Tuning a minibinder against a bacterial acetyltransferase

Near the C-terminus of a bacterial acetyltransferase, an arginine projected from a helix and met both the backbone and the acidic side chains of a 72-residue minibinder. It belonged to a mostly helical site where other arginines mingled with small and hydrophobic residues. All structures and binding effects described here were computed, not measured.

The target sequence: MTHFVAAHNVVRKAMLGDAPSIADDATVQDTRFGRYNEVGSGCRLDDCSVDDYSYFDRLCDVAHTDVGKFANIASMVRINPGFHPMERPCQHHLLYRGSLYGHGPDDPDLFHWRALQRVRIGHDVWIGHGSLIMPGLRIGNGAVIGGGSVVTRDVPAYTIVAGNPARPIRRRFPQAVAEAIERVAWWDWSDEELRERRHELTDLRTLLRRAGASA

The starting binder: SEALAELVELLRYVMGVLFDEDERDHPLYQAFERYMSLYDTGSAAAEAAKEELKRKFREDGLAELVFDMFER

Here is the predicted structure of the unmutated complex.
């Protein structure tokens, strides 16, 4: 019995280069890009910096965030939602979006304060689908954020966290091994080095021998 | 001690990465196994095995791993 296979409307990805590949329906403003960057369909980026080889899958919403090199940001990730001023008797945006309610101009100080709560994402980070990263946090090099997690605290390098609130599950590598990988700093290799030495990035034995030989 | 246990666990991890099961007759791996049989005795033989293991790492071109594991 032959079953029907529908294979159409497949969008082929373009080869990446010096300019970012930004989906037509993405909204990007006040954002700097490096090289080999991709911004997927339906994404919103505001006041971000994105370093070489980092990409966003579809439907991400990211504000006031610095992203390092080689970051893997899966679909539907929310980074840096603005805090409401919960220390005030009234935390409703009426008090700082007065123009919407006929109460005069908006309050620029609240929005300036929000912009100062930057999130910093390191190199070779994997942020799983549907995760939320709260304002003002640092996500260390090589960290993994499990899908659907709510991250409320800094995540150390090479640490896997998951849950709501996210908690450490384990490290990818023992501390000494992670430090050796940091010494290689493969994310700083030139394009030529990446092409010639990509086999060194495919397994831990190869990279660990490289790190052990660096002096 | 706690520091010794951490070192031993790190050594098991690193040697497991560097050598597959069929590569365990390598001189570096043999030095590792010798140290593993002695480390908790607190003996001069244990200390000598540790220094021999460091020497074998250096001979295999892995001097920075000696620094990372034993001297940090």
């Amino acid at each position: 019995m032959t079953h029907f296979v529908a294979a159409h409307n497949v969008v082929r990805k373009a080869m990446l280069g010096d300019a970012p590949s930004i989906a037509d329906d993405a909204t990007v403003q006040d954002t700097r890009f490096g090289r080999y960057n991709e911004v997927g369909s339906g994404c919103r980026l505001d006041d971000c910096s994105v370093d070489d080889y980092s990409y966003f899958d579809r439907l991400c919403d990211v504000a006031h965030t610095d992203v390092g090199k080689f970051a893997n940001i899966a679909s539907m990730v929310r980074i840096n939602p603005g805090f409401h001023p919960m220390e005030r008797p009234c935390q409703h945006h009426l008090l700082y979006r007065g123009s919407l309610y006929g109460h005069g101009p908006d309050d620029p100080d609240l929005f300036h304060w929000r912009a100062l709560q930057r999130v910093r994402i390191g190199h070779d980070v994997w942020i799983g689908h549907g995760s939320l990263i709260m304002p003002g946090l640092r996500i260390g090099n090589g960290a993994v954020i499990g899908g659907g997690s709510v991250v409320t605290r800094d995540v150390p390098a090479y640490t896997i966290v998951a849950g709501n609130p996210a908690r450490p599950i384990r490290r990818r590598f023992p501390q000494a091994v992670a430090e050796a990988i940091e010494r290689v700093a493969w994310w700083d290799w030139s394009d030529e080095e990446l092409r010639e030495r990509r086999h060194e990035l495919t397994d831990l034995r190869t990279l660990l021998r490289r790190a052990g030989a660096s002096a | 001690s706690e520091a010794l246990a951490e070192l031993v666990e790190l050594l098991r991890y690193v040697m497991g990465v560097l050598f597959d099961e069929d590569e365990r007759d390598h001189p570096l791996y043999q030095a590792f196994e010798r140290y593993m049989s002695l480390y908790d005795t607190g003996s001069a033989a244990a200390e000598a095995a540790k220094e021999e293991l460091k020497r074998k790492f250096r001979e295999d071109g892995l001097a920075e791993l000696v620094f990372d594991m034993f001297e940090r």

That arginine, the target's Arg205, formed salt bridges with binder Asp20 and Glu23 and hydrogen bonds with the backbone of Val17 and Leu18. The binder's first helix lay across target Pro174, Val177 and Leu204, while its fourth reached Arg183 and Gly212. Each mutant was compared with the baseline, meaning the best design up to that point.

L18K, in the binder's first helix, gave a far poorer predicted binder. Leu18 had rested against target Arg209, and with lysine there the binder could not be placed reliably. A positive charge beside Arg205 and Arg209 probably caused repulsion. Leucine stayed.

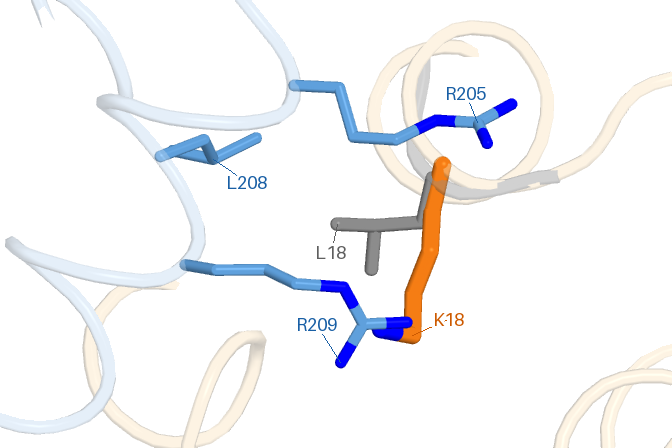
L18K overlaid on the earlier design's pose, with the old side chain in gray, the new one in orange, and target Arg205, Leu208 and Arg209 in blue. Each close-up shows one of several predicted models, with close polar atoms joined by dashes; the text follows the consensus of the predictions, so the two can differ.

The L10S mutant, altered earlier in the same helix, was predicted to bind more tightly. Leucine had pressed against target Pro174 and Ala176, which serine only grazed. Meanwhile, binder Glu6 and Glu9 gained salt bridges to target Arg171, and Glu6 hydrogen-bonded to the backbone of Gln175. A smaller side chain may have let the helix settle into a better position. This mutant became the baseline.

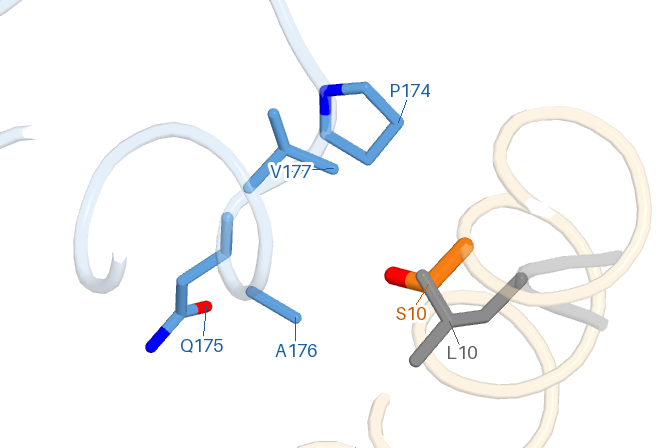
L10S beside target Pro174, Gln175, Ala176 and Val177.

E64P, near the start of the fourth helix, left predicted binding about the same. Glu64 had paired with target Arg183 in the starting design, but in this baseline it merely brushed Ala211. Proline made similarly faint contact with Leu208, Arg209 and Ala211, so little was lost or gained. The change was set aside.

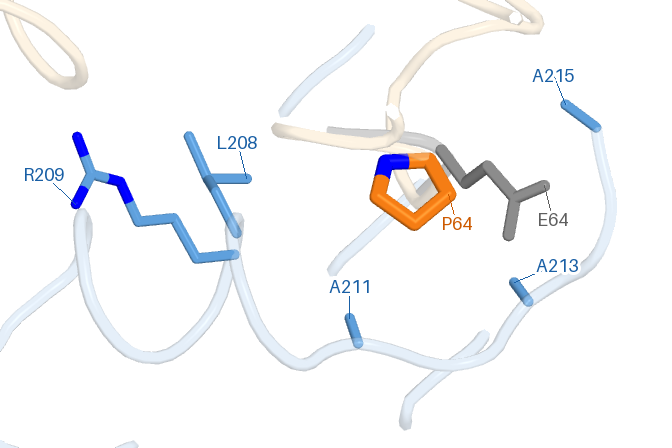
E64P with target Leu208, Arg209 and Ala211.

With E6N, in the first helix, the prediction hardly moved. Asparagine had no stable target contact, giving up glutamate's salt bridge to Arg171 and its contacts with Gln175. Those interactions were apparently dispensable, perhaps because binder Glu9 also reached Arg171. Glu6 remained.

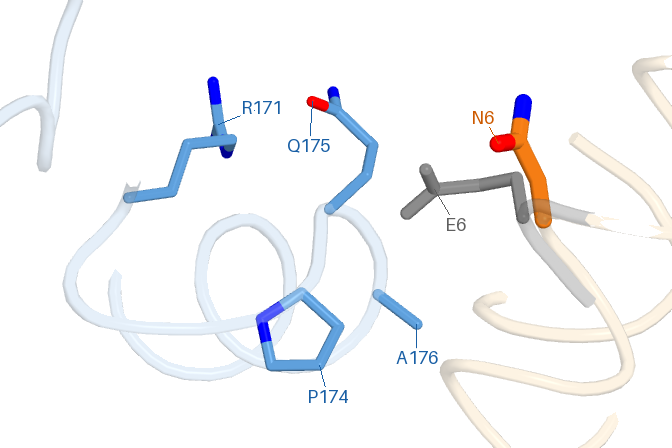
E6N near target Arg171 and Gln175.

E64G produced a better predicted binder. Where glutamate had only skimmed target Ala211, the glycine backbone hydrogen-bonded to Arg183 and to the backbone of Gly212. Binder Gly61 gained a backbone hydrogen bond with target Ala213, and binder Asp68 and Arg72 settled against Ala180 and Glu179, respectively. Since proline had not helped, the benefit probably came from glycine's small size or flexibility more than from removing a charge. E64G joined L10S in the baseline.

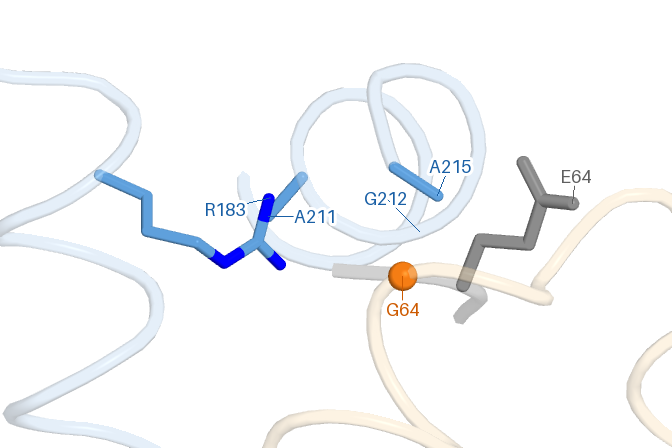
E64G alongside target Arg183, Ala211 and Gly212.

E9W, in the first helix, made no appreciable difference to predicted binding. Glutamate had paired with target Arg171 and touched Pro174, whereas tryptophan lay against both and Phe173. Elsewhere, Gly61 lost its bond to target Ala213, and binder Leu65 left Leu208. The added packing may have just offset the losses, and Glu9 was retained.

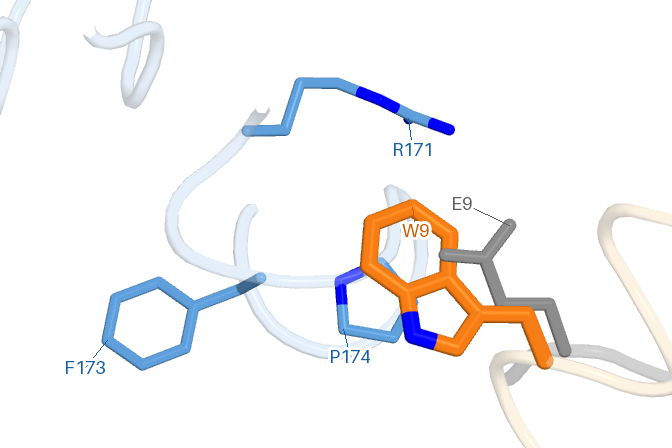
E9W next to target Arg171, Phe173 and Pro174.

The S10Y mutant was predicted to bind far more weakly. Serine had lightly touched target Pro174, Gln175 and Ala176. Tyrosine pressed against Ala176 and Val177, and binder Glu6 lost its hold on Arg171 and Gln175. That loss alone had been tolerated in E6N, so the likelier problem was a bulky ring displacing the helix. Serine stayed.

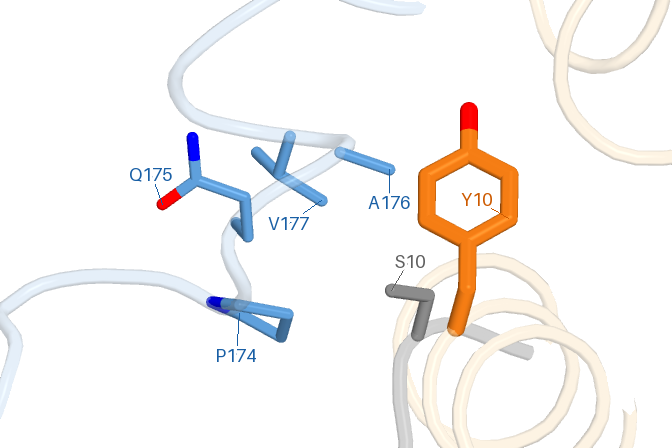
S10Y with target Pro174, Gln175, Ala176 and Val177.

G61H, in the loop before the fourth helix, yielded a much poorer predicted binder. Glycine's backbone bond to target Ala213 gave way to glancing contacts with Arg209 and Gly212. Binder Glu6, Glu9 and Leu62 lost packing, while Leu18 gained contact with target Leu208, and Leu65 with Arg183 and Val184. Such scattered shifts suggested that the loop could not hold histidine without repositioning the binder. Glycine was kept.

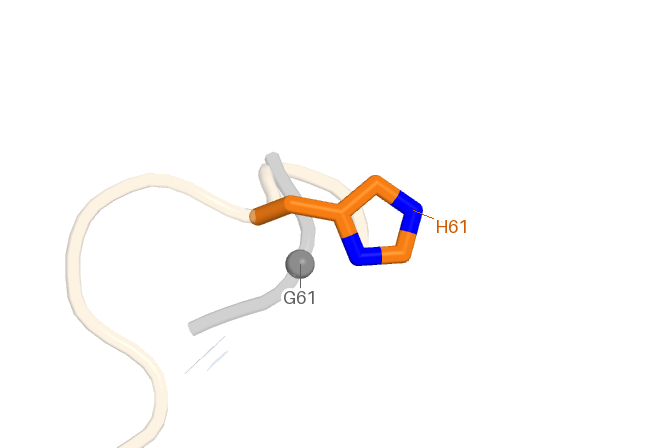
G61H, with no target residue close enough to be drawn.

With Y13G, in the first helix, the design was expected to bind much more weakly. The tyrosine had covered target Phe173, Pro174, Val177 and Leu204, and without it no dependable binding arrangement emerged. Glycine presumably left this hydrophobic patch bare and may also have destabilized the helix. The baseline stood.

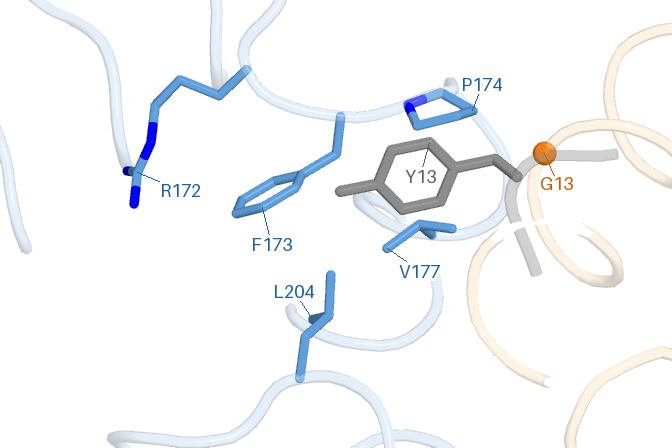
Y13G facing target Phe173, Pro174, Val177 and Leu204.

Y13R was a far poorer predicted binder as well. Tyrosine's packing again gave way to an uncertain complex. Arginine is long, but its charged tip seemed a poor substitute for an aromatic ring on a nonpolar patch in an arginine-rich site. The change was dropped.

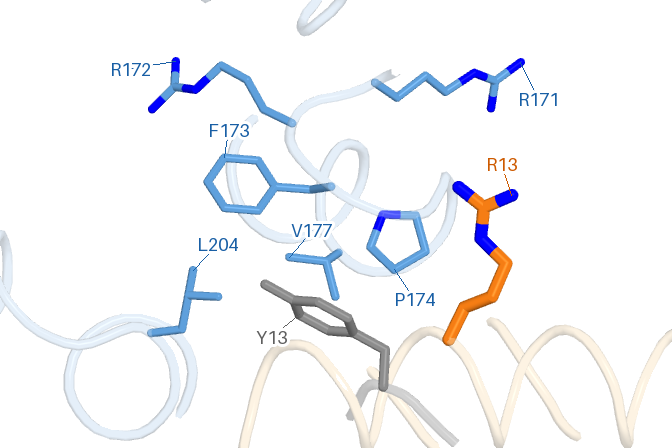
Y13R near target Arg171, Arg172, Phe173, Pro174, Val177 and Leu204.

The Y13W mutant was predicted to bind more weakly, though the drop was less severe. Tryptophan kept the contacts with target Phe173, Pro174 and Leu204 but missed Val177. Binder Gly61 and Leu65 also parted from Ala213 and Leu208. An aromatic ring appeared to do part of the job, with tyrosine's shape fitting better, and Tyr13 remained.

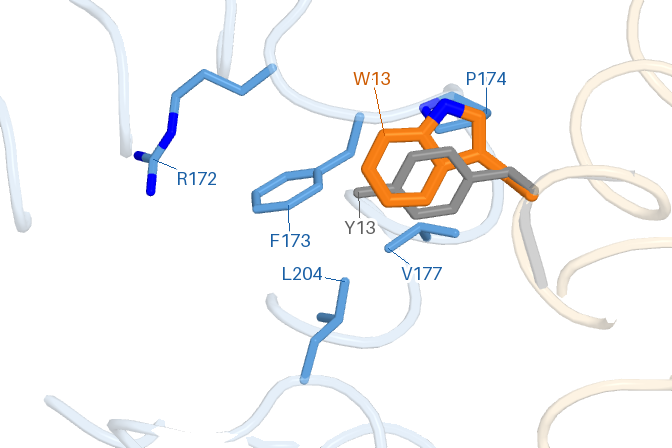
Y13W beside target Phe173, Pro174, Val177 and Leu204.

R72K, at the binder's C-terminus, left predicted binding essentially unchanged. Lysine still leaned on target Glu179 but lacked arginine's salt bridge to it. An ion pair at a chain end may be worth little when water competes for both charges. Arg72 stayed.

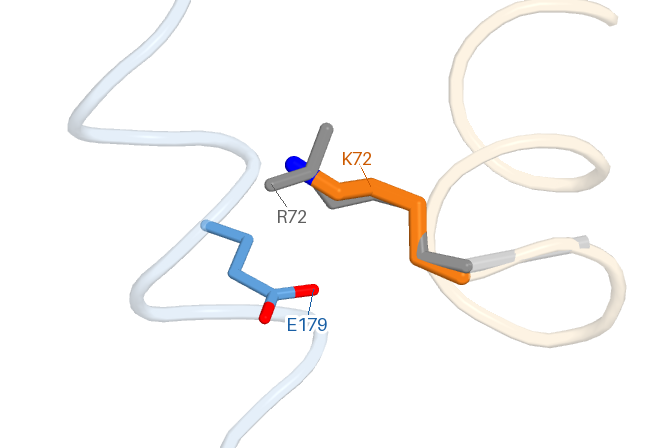
R72K and target Glu179.

D68S, in the fourth helix, was predicted to bind about as tightly as the baseline. Aspartate had touched target Ala176 and Ala180 and paired with Arg183, but sat near the negative charge of Glu179. Serine kept the Ala176 contact and hydrogen-bonded to Glu179 and Arg183, while binder Leu65 slipped off Leu208. Losing an attraction and a repulsion together may have balanced out. The change was not adopted.

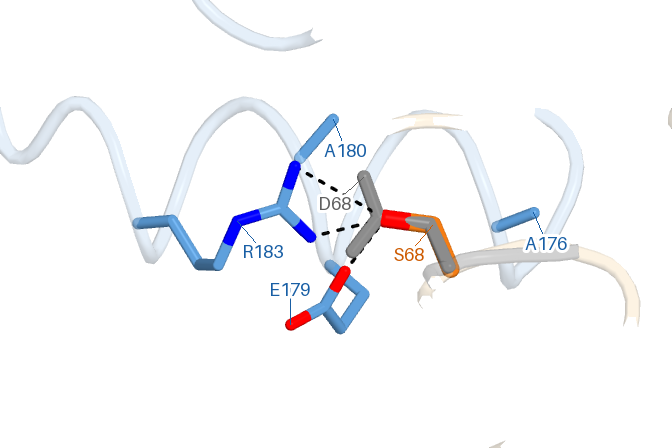
D68S among target Ala176, Glu179, Ala180 and Arg183.

F19I, in the loop after the first helix, made a poorer predicted binder. Phenylalanine had only grazed target Arg205 and Arg209, and isoleucine grazed Arg205 alone. Gly61 lost its bond to Ala213, but E9W had tolerated that, so the contacts did not explain the result. Phe19 was retained.

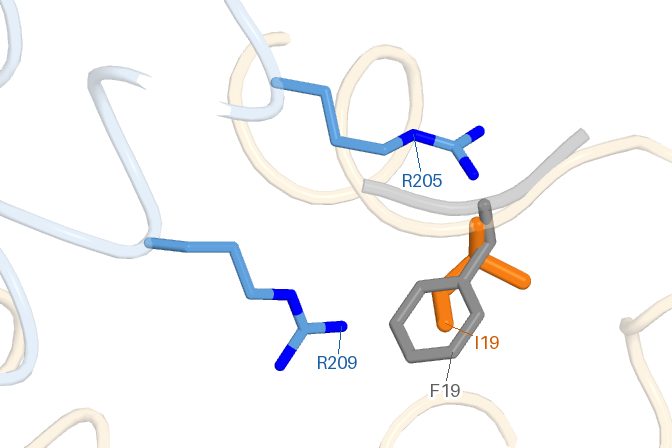
F19I near target Arg205 and Arg209.

With D68I, the design was predicted to bind more tightly. Isoleucine gave up aspartate's salt bridge and nestled against target Ala176, Glu179, Ala180 and Arg183. The gain came despite lost contacts between Gly61 and target Ala213, Gly64 and Arg183, and Leu65 and Leu208. Serine had also removed the negative charge, so isoleucine's advantage probably lay in covering the alanines and the hydrocarbon stems of the charged residues. The change was kept.

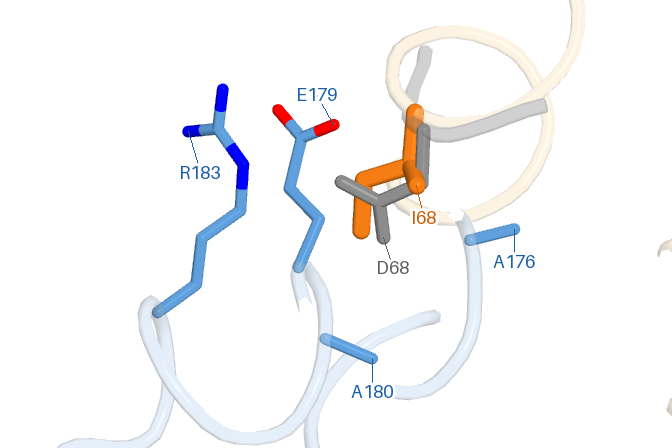
D68I among target Ala176, Glu179, Ala180 and Arg183.

The best design carried L10S, E64G and D68I. It was a far better predicted binder than the starting design, with a confidently modelled interface in which Ser10 hydrogen-bonded to the backbone of target Ala176.

Its sequence: SEALAELVESLRYVMGVLFDEDERDHPLYQAFERYMSLYDTGSAAAEAAKEELKRKFREDGLAGLVFIMFER

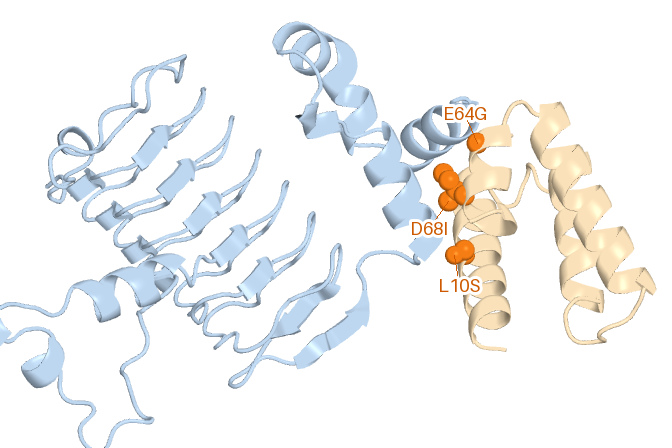
The whole final complex, with the target in pale blue, the binder in pale orange, and side chains that differ from the start as orange spheres.

Against this target, the predictions favored tyrosine at binder position 13 on the hydrophobic patch, leucine at 18 against Arg209, and nonpolar isoleucine at 68 over Ala176 and Ala180. They preferred small residues where the chains approached closely, with serine at 10 and glycine at 61 and 64, and they favored phenylalanine over isoleucine at 19. Binder Val17 supplied further packing, and Asp20, Glu23 and Asp60 paired with target arginines, although none of these was varied. The salt bridges at positions 6, 9 and 72 each appeared replaceable. The changes to avoid, by these predictions, were a positive charge at 18, bulk at 10 or 61, and loss of the tyrosine at 13, even to a larger ring.